# Antibody Fv design against a bacterial DUF2190 domain-containing protein

The target is a bacterial DUF2190 domain-containing protein.

Target sequence: MSLNNKNYAPIQTITIKATEDIPAFRFVNFAGALCGDGLKSLGATDNLCNDGDFCAVTTIGIVLVEASASISLGADVKSDVGGMAANASLGEYTNGHALDDGVAGDLIRVLLTT

Starting Fv, numbered sequentially along each chain: VH: QVQLVQSGAEVKKPGSSVKVSCKASGGSYHSRSVSWVRQAPGQGLEWMGWINIMFGIPNYAQKFQGRVIITADESSNTAYMELNSLKSEDTAVYYCAKKEGKSPDDDDDDYIYAYNIWGQGTMVTVSS VL: DIVLTQTPLSLPVSLGDQASISCRSSQSLLDSNGYTFLHWYLQKPGQSPKLLIYKASNRFSGVPDRFSGSGSGTDFTLKISRVEAEDLGVYFCSQDAFSPQLTFGAGTKLELK

Co-folded model of the target and the binder:
Amino acid sequence: MSLNNKNYAPIQTITIKATEDIPAFRFVNFAGALCGDGLKSLGATDNLCNDGDFCAVTTIGIVLVEASASISLGADVKSDVGGMAANASLGEYTNGHALDDGVAGDLIRVLLTT
Amino acid sequence: QVQLVQSGAEVKKPGSSVKVSCKASGGSYHSRSVSWVRQAPGQGLEWMGWINIMFGIPNYAQKFQGRVIITADESSNTAYMELNSLKSEDTAVYYCAKKEGKSPDDDDDDYIYAYNIWGQGTMVTVSS
Amino acid sequence: DIVLTQTPLSLPVSLGDQASISCRSSQSLLDSNGYTFLHWYLQKPGQSPKLLIYKASNRFSGVPDRFSGSGSGTDFTLKISRVEAEDLGVYFCSQDAFSPQLTFGAGTKLELK
Repeated sequence: MSLNNKNYAPIQTITIKATEDIPAFRFVNFAGALCGDGLKSLGATDNLCNDGDFCAVTTIGIVLVEASASISLGADVKSDVGGMAANASLGEYTNGHALDDGVAGDLIRVLLTT
Repeated sequence: QVQLVQSGAEVKKPGSSVKVSCKASGGSYHSRSVSWVRQAPGQGLEWMGWINIMFGIPNYAQKFQGRVIITADESSNTAYMELNSLKSEDTAVYYCAKKEGKSPDDDDDDYIYAYNIWGQGTMVTVSS
Repeated sequence: DIVLTQTPLSLPVSLGDQASISCRSSQSLLDSNGYTFLHWYLQKPGQSPKLLIYKASNRFSGVPDRFSGSGSGTDFTLKISRVEAEDLGVYFCSQDAFSPQLTFGAGTKLELK
């Protein structure tokens, strides 16, 4: 899916079994759930995944992630509690760097650093 | 020039519901999210939640989870906030607000991240 | 969750006075690019809040240069060099880059002595 014709560049995608409903464009943890707040992600989804379904997770490359906060270009990006992109603070895991400026509700490009 | 126009004042009885509308005209196509914020008389501002009009998926402040329903109609560029089971303490002015994202009088170098566009407010009075 | 603490809650002034309003965040509002996501609003009686200062120190379009913001990380100040009658009202600090998504201080009422 492309919003405002933004391109993203998945380089590596793996399949994981979802253990809960996961919206598109969210960070996912290694257990197949939404990535927790400030925690390390496996990568990001590009499609809605229902609980128990197998879904594609991009682990390397440039992904689209929905922002839950104001994010400046180049900022360190974490997962929030809903798997959305937010600003990483000290002691939180950086899952990537923003390639766009954005505000809450935007799809922003994130260069994954995992 | 972006404007947010809200529906008119309402007087409601306890236990009822209210639905406030917020129509955007001329808004930025880069940001379509709308937040709802309320202010009881003589009190501060209290964030209620936001919605992206395009995706239609709301996010609620924990205090309002289960009582508020935020929806959107993309075709009319309108967001709605419905508050259920009204109590007298819900008497407040309800605002919608959005971010334009970029400075209106400069080039694209200085991105504004703050809520810079506010509706006129909708007074909701809950009285028996 | 981030808490914004404003002081004072009420600031009586005479016209022409310098005014200074403080906002303290329970956590740093500095992002990895060095931006500080603290904003200032003025709400005049019967009106919606209006943006004055964004990212700690940037005046929004049309805001007079007697308003200045300063600070970084956790401690922020809004100054008015010479208070005019149109400056009276309630000033709020706000953040929108960290959890919870939108936080406001309790407000500082700038009022005539």

All structures and outcomes here are computed predictions, untested by experiment.

## Light-chain alanine 97 to glycine

Light-chain Ala97 hydrogen-bonds through its backbone to target Asn87. In silico, the change to glycine should raise affinity, and this variant becomes the parent sequence. Gly97 keeps the same bond, so the contacts do not explain the gain.

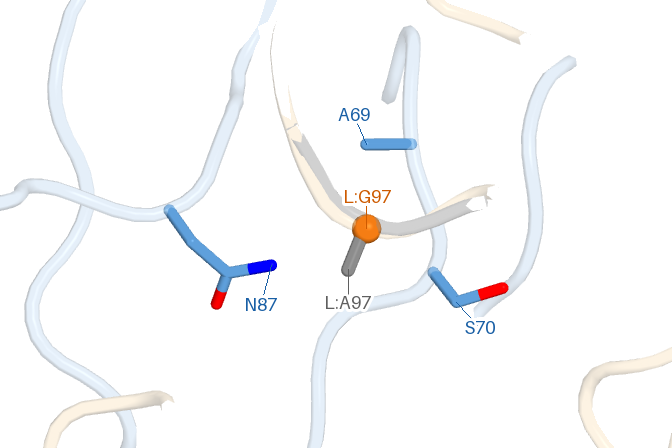
Light-chain alanine 97 to glycine, with the old side chain gray, the new residue orange, and target Ala69, Ser70 and Asn87 blue. The close-ups each come from a single predicted structure, whose polar contacts are dashed; the discussion ignores those that don't recur across predictions.

## Heavy-chain histidine 30 to aspartate

Heavy-chain His30 has no lasting contact with the target. Aspartate here is predicted to neither help nor hurt binding, so the parent sequence stays. Asp30 grazes target Asp106 and heavy-chain Ser31 gains a hydrogen bond to it, apparently with little net benefit.

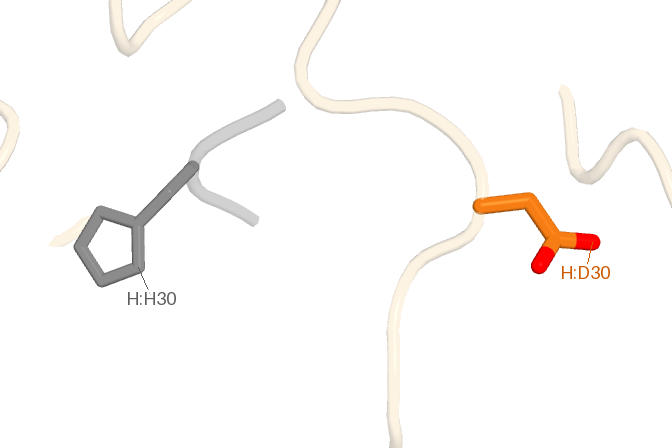
Heavy-chain histidine 30 to aspartate, with the old binder laid onto the new pose.

## Heavy-chain histidine 30 to aspartate and lysine 102 to arginine; light-chain glutamine 101 to proline

Neither heavy-chain residue steadily touches the target, while light-chain Gln101 rests against target Ser68. In this variant, modelled binding is stronger than in the parent sequence, and all three changes carry forward.

Heavy-chain Arg102 forms a salt bridge with target Asp101, and Asp30 and Ser31 behave as in the previous variant. Light-chain Pro101 lets go of target Ser68, which light-chain Pro100 now meets. The salt bridge plausibly contributes, but this variant does not isolate it.

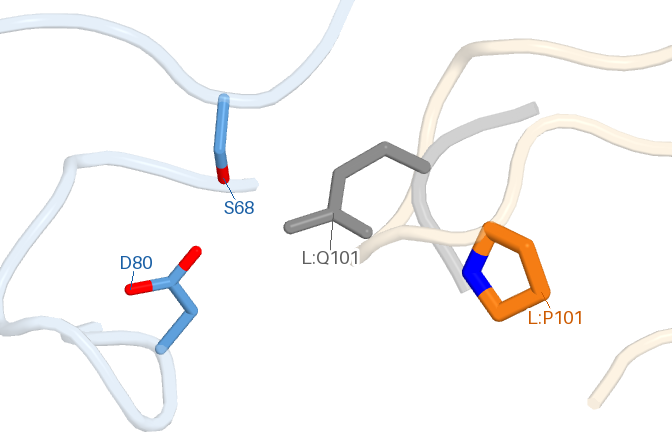
Light-chain glutamine 101 to proline, with target Ser68 and Asp80.

## Light-chain aspartate 96 to serine and proline 100 to tyrosine

Asp96 hydrogen-bonds to target Ser70 through backbone and side chain, and Pro100 lies against target Ser68. With both changes, the modelled complex appears far less stable, and they are dropped. Ser96 keeps the bonds, Tyr100 also reaches target Met84, and the heavy chain gains two hydrogen bonds, so the contacts leave the loss unexplained.

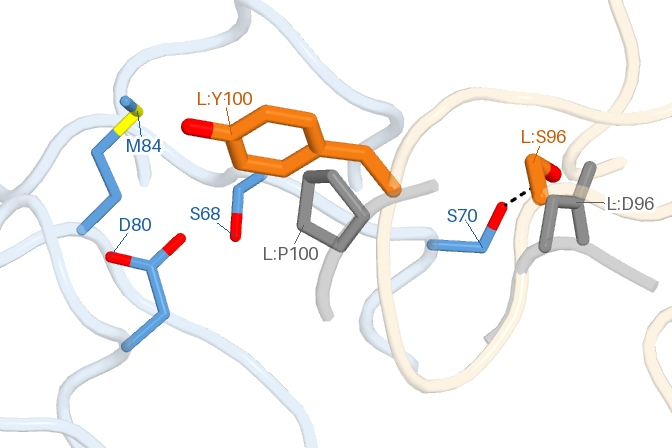
Light-chain aspartate 96 to serine and proline 100 to tyrosine, with target Ser68, Ser70, Asp80 and Met84.

## Heavy-chain arginine 102 to asparagine

Arg102 pairs with target Asp101. The change is informative because it impairs predicted binding, so arginine stays. Asn102 makes no stable contact, suggesting that a long, positive side chain is useful for reaching this carboxylate.

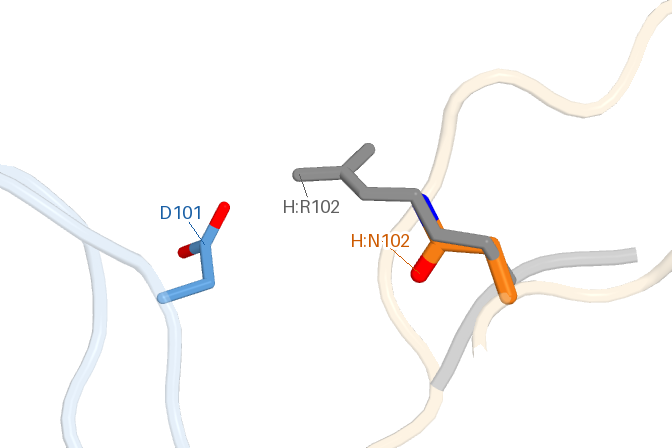
Heavy-chain arginine 102 to asparagine, with target Asp101.

## Heavy-chain asparagine 52 to leucine

Asn52, in CDR-H2, hydrogen-bonds to the backbone of target Gly105. The leucine variant is expected to be a far weaker binder and is discarded. Leu52 lies against target Glu66 and Gly105, and heavy-chain Ser31 loses its bond to target Asp106. Nonpolar packing probably cannot replace the amide's hydrogen bond.

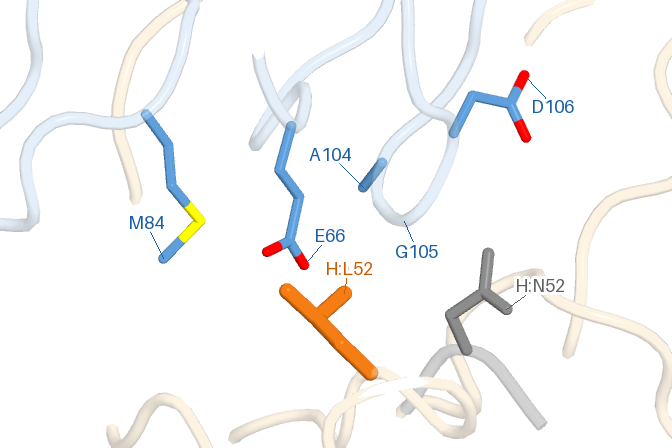
Heavy-chain asparagine 52 to leucine, with target Glu66, Gly105 and Asp106.

## Heavy-chain asparagine 52 to glutamine and tyrosine 113 to aspartate

Asn52 holds target Gly105, while Tyr113 in CDR-H3 covers target Ser70, Ser72 and Asp101, hydrogen-bonding to Ser70 and Asp101. In silico, the pair should sharply lower affinity, and it is not kept. The variant cannot be placed reliably on the target. Losing the ring and putting a negative charge near target Asp101 may matter, as may the longer amide.

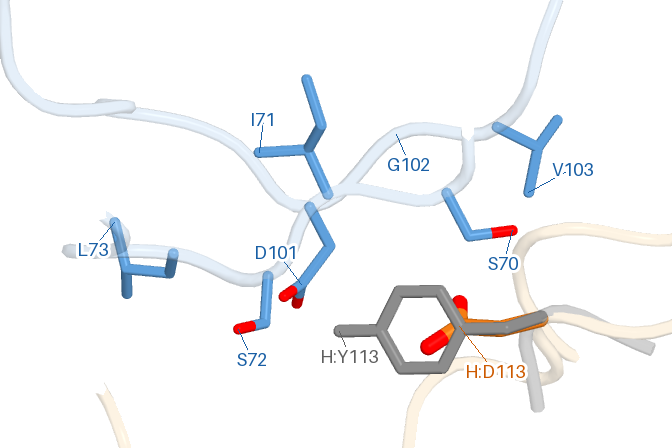
Heavy-chain tyrosine 113 to aspartate, with target Ser70, Ser72 and Asp101.

## Light-chain aspartate 96 to glutamate

Asp96, in CDR-L3, grips target Ser70 with backbone and side chain. Glutamate is predicted to hurt binding, so aspartate remains. Glu96 keeps the backbone bonds but loses the side-chain one, and heavy-chain Tyr113 loses its backbone bond to the same serine. With charge unchanged, the extra length is the likely problem.

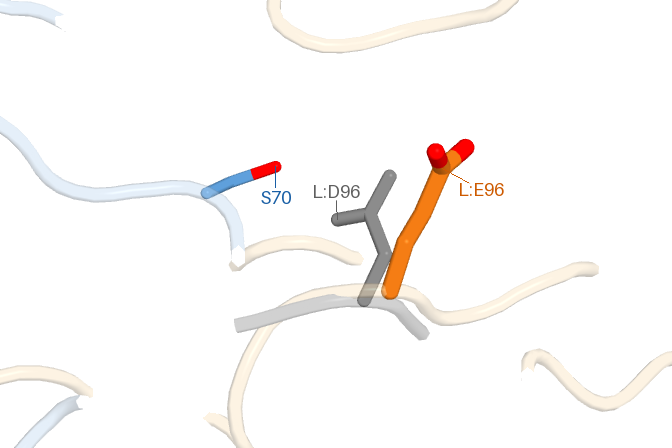
Light-chain aspartate 96 to glutamate, with target Ser70.

## Light-chain asparagine 33 to aspartate

Asn33, in CDR-L1, hydrogen-bonds to target Ser72 and the backbone of target Leu73. In the aspartate variant, computed binding is weaker, and the parent sequence stands. Asp33 trades both bonds for one to the backbone of target Ala75, perhaps because a carboxylate cannot donate hydrogen bonds as an amide does.

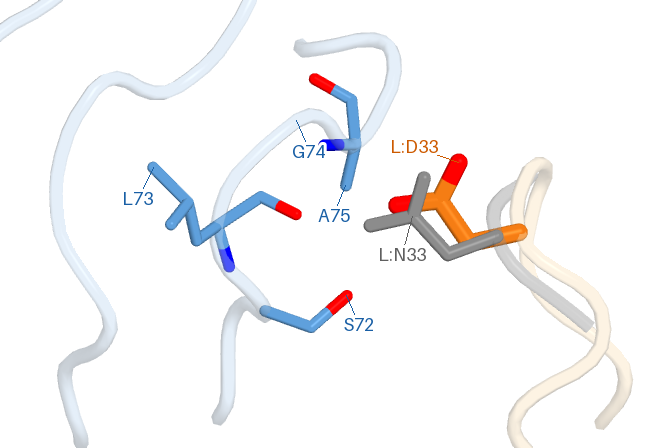
Light-chain asparagine 33 to aspartate, with target Ser72, Leu73, Gly74 and Ala75.

## Light-chain glycine 97 to lysine and leucine 102 to tyrosine

Gly97 makes a backbone hydrogen bond to target Asn87, and Leu102 only brushes target Ser68. Carrying both changes, the modelled complex appears more stable, and this becomes the parent sequence.

Lys97 keeps the backbone bond, lies along target Asn87 and hydrogen-bonds to target Ser89. Tyr102 bonds to the backbone of target Ser68 and covers target Ala69 and Ala104. Light-chain Ser99 gains bonds to target Ser68 and Asp80, although heavy-chain Tyr113 loses its backbone bond to target Ser70. The broader CDR-L3 footprint probably explains the gain, but neither change can be credited alone.

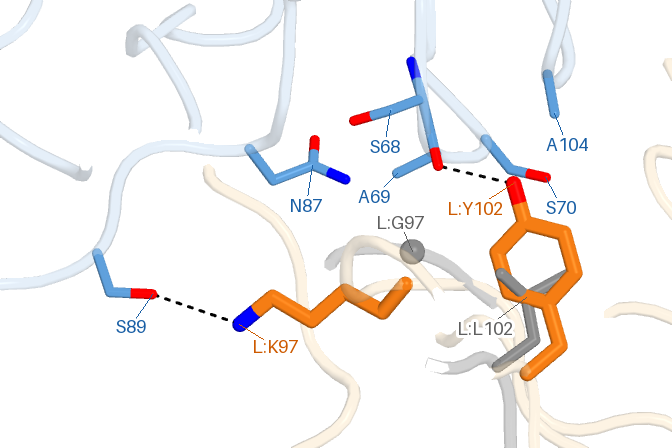
Light-chain glycine 97 to lysine and leucine 102 to tyrosine, with target Ser68, Ala69, Asn87, Ser89 and Ala104.

## Heavy-chain arginine 32 to asparagine and lysine 99 to alanine; light-chain phenylalanine 98 to serine

Arg32 grazes target Asp106, Lys99 leans on target Val103, and Phe98 skims target Ser68 and Ala69. Together the changes leave predicted binding about level, and they are not adopted.

Asn32 bonds to target Asn4, Ala99 still meets target Val103, and heavy-chain Trp50 gains a bond to target Glu66. Ser98 stays marginal, while light-chain Lys97 and Ser99 lose their side-chain bonds. Gains and losses may cancel.

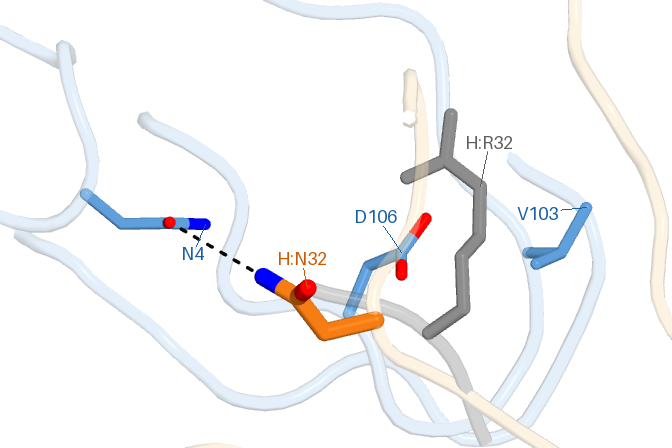
Heavy-chain arginine 32 to asparagine, with target Asn4, Val103 and Asp106.

## Heavy-chain arginine 32 to glutamine and serine 33 to tyrosine; light-chain aspartate 31 to lysine

Arg32 brushes target Asp106, Ser33 hydrogen-bonds to the backbone of target Ala104, and Asp31 bonds to target Ser72. This variant is predicted to be a much weaker binder and is dropped. No dependable binding geometry emerges. Crowding by Tyr33 or the charge reversal at Lys31 could be responsible.

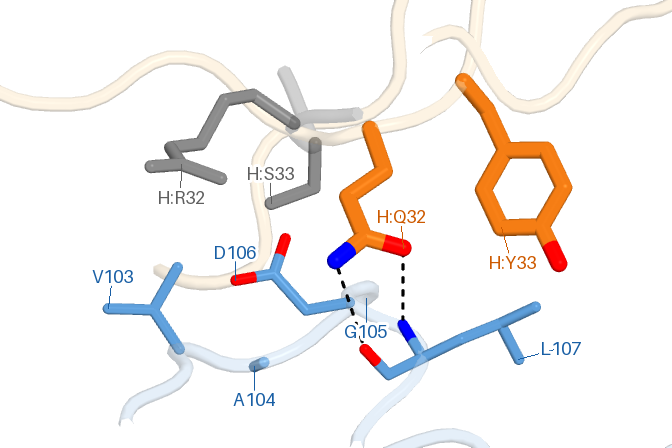
Heavy-chain arginine 32 to glutamine and serine 33 to tyrosine, with target Val103 through Leu107.

## Heavy-chain aspartate 30 to asparagine; light-chain serine 32 to phenylalanine

Asp30 has no persistent contact, whereas Ser32 sits against target Asp76 and hydrogen-bonds to its backbone. In silico, these changes should lower affinity, so neither is kept. Neither new residue engages the target steadily, and light-chain Lys97 loses its bond to target Ser89. Loss of the Ser32 hydroxyl is a plausible, though unisolated, cause.

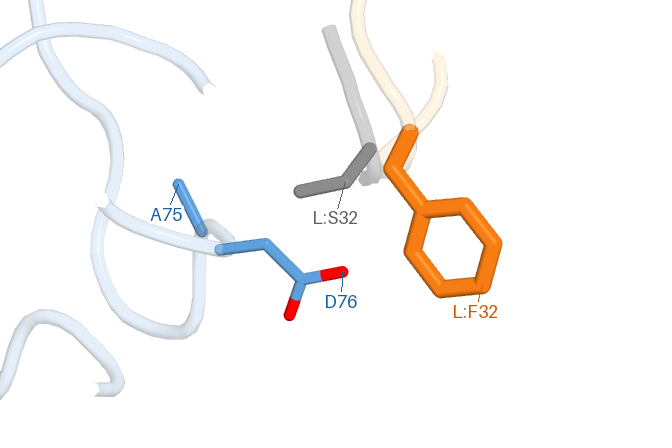
Light-chain serine 32 to phenylalanine, with target Ala75 and Asp76.

## Heavy-chain asparagine 52 to phenylalanine; light-chain aspartate 96 to histidine

Asn52 and Asp96 hydrogen-bond to target Gly105 and Ser70, respectively. Replacing both is predicted to hurt binding severely, and the parent sequence stays. The variant's placement is too uncertain to assign contacts. Rings probably fit poorly where short polar groups sat.

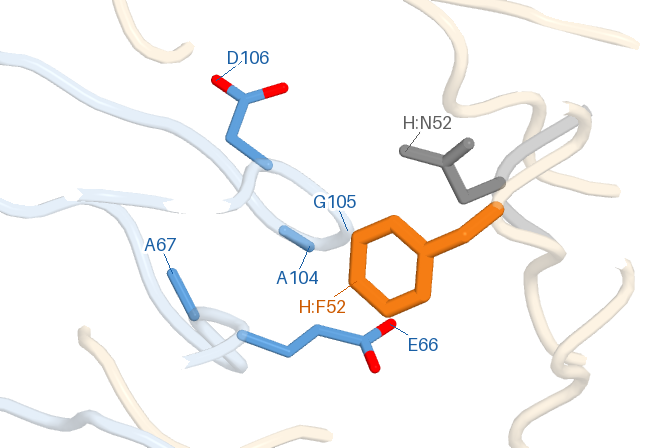
Heavy-chain asparagine 52 to phenylalanine, laid onto the parent's pose, with target Glu66, Gly105 and Asp106.

## Heavy-chain tyrosine 113 to serine; light-chain tyrosine 35 to glycine and tyrosine 102 to aspartate

Tyr113 spans target Ser70 to Ser72, Asp101 and Val103. Tyr35 rests on target Ser72, and Tyr102 engages target Ser68, Ala69 and Ala104. With these changes, the modelled complex appears far less stable, and the tyrosines stay. Ser113 and Gly35 hardly reach the target, and Asp102 loses steady contact. The combined loss of aromatic packing and hydrogen bonds is the likely reason.

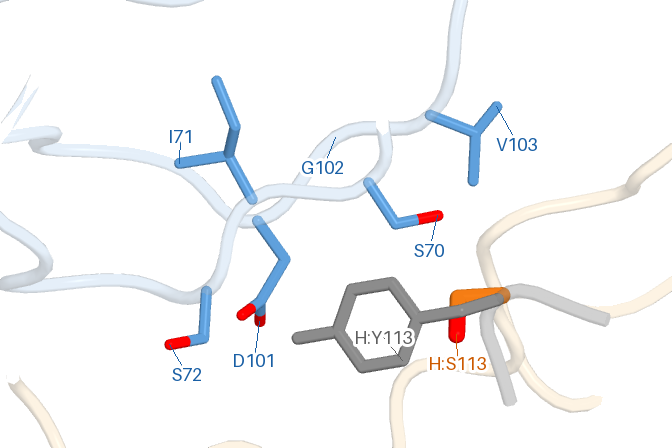
Heavy-chain tyrosine 113 to serine, with target Ser70, Ile71, Ser72, Asp101 and Val103.

## Final design and what the target wants

The best design carries heavy-chain Asp30 and Arg102 with light-chain Lys97, Pro101 and Tyr102. Its interface is modelled with confidence, and it is predicted to bind far better than the starting Fv.

Final sequence: VH: QVQLVQSGAEVKKPGSSVKVSCKASGGSYDSRSVSWVRQAPGQGLEWMGWINIMFGIPNYAQKFQGRVIITADESSNTAYMELNSLKSEDTAVYYCAKKEGRSPDDDDDDYIYAYNIWGQGTMVTVSS VL: DIVLTQTPLSLPVSLGDQASISCRSSQSLLDSNGYTFLHWYLQKPGQSPKLLIYKASNRFSGVPDRFSGSGSGTDFTLKISRVEAEDLGVYFCSQDKFSPPYTFGAGTKLELK

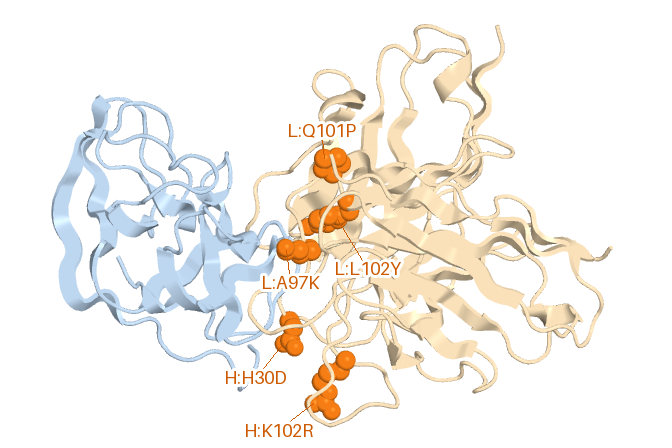
The final complex, with the target pale blue, the binder pale orange and side chains that differ from the start as orange spheres.

The predictions favor short polar side chains that hydrogen-bond to the target's loops and adjoining strands. Heavy-chain Ser33 and Asn52 hold the backbone of target Ala104 and Gly105. Light-chain Asp96 holds target Ser70, while light-chain Asp31, Ser32 and Asn33 hold the target stretch from Ser72 to Asp76.

They also favor aromatic rings over this surface of mostly small residues: heavy-chain Tyr113 and light-chain Tyr35 and Tyr102, alongside the unvaried heavy-chain Trp50. Light-chain Lys97, favored together with Tyr102, extends the interface to target Ser89. Arginine is preferred to asparagine at heavy-chain 102, although its salt bridge is not among the final model's main contacts.

The predictions argue against lengthening light-chain Asp96, making heavy-chain Asn52 hydrophobic or making light-chain Asn33 acidic. They also disfavor combinations that strip out the tyrosines or put bulky rings in place of the hydrogen-bonding serines.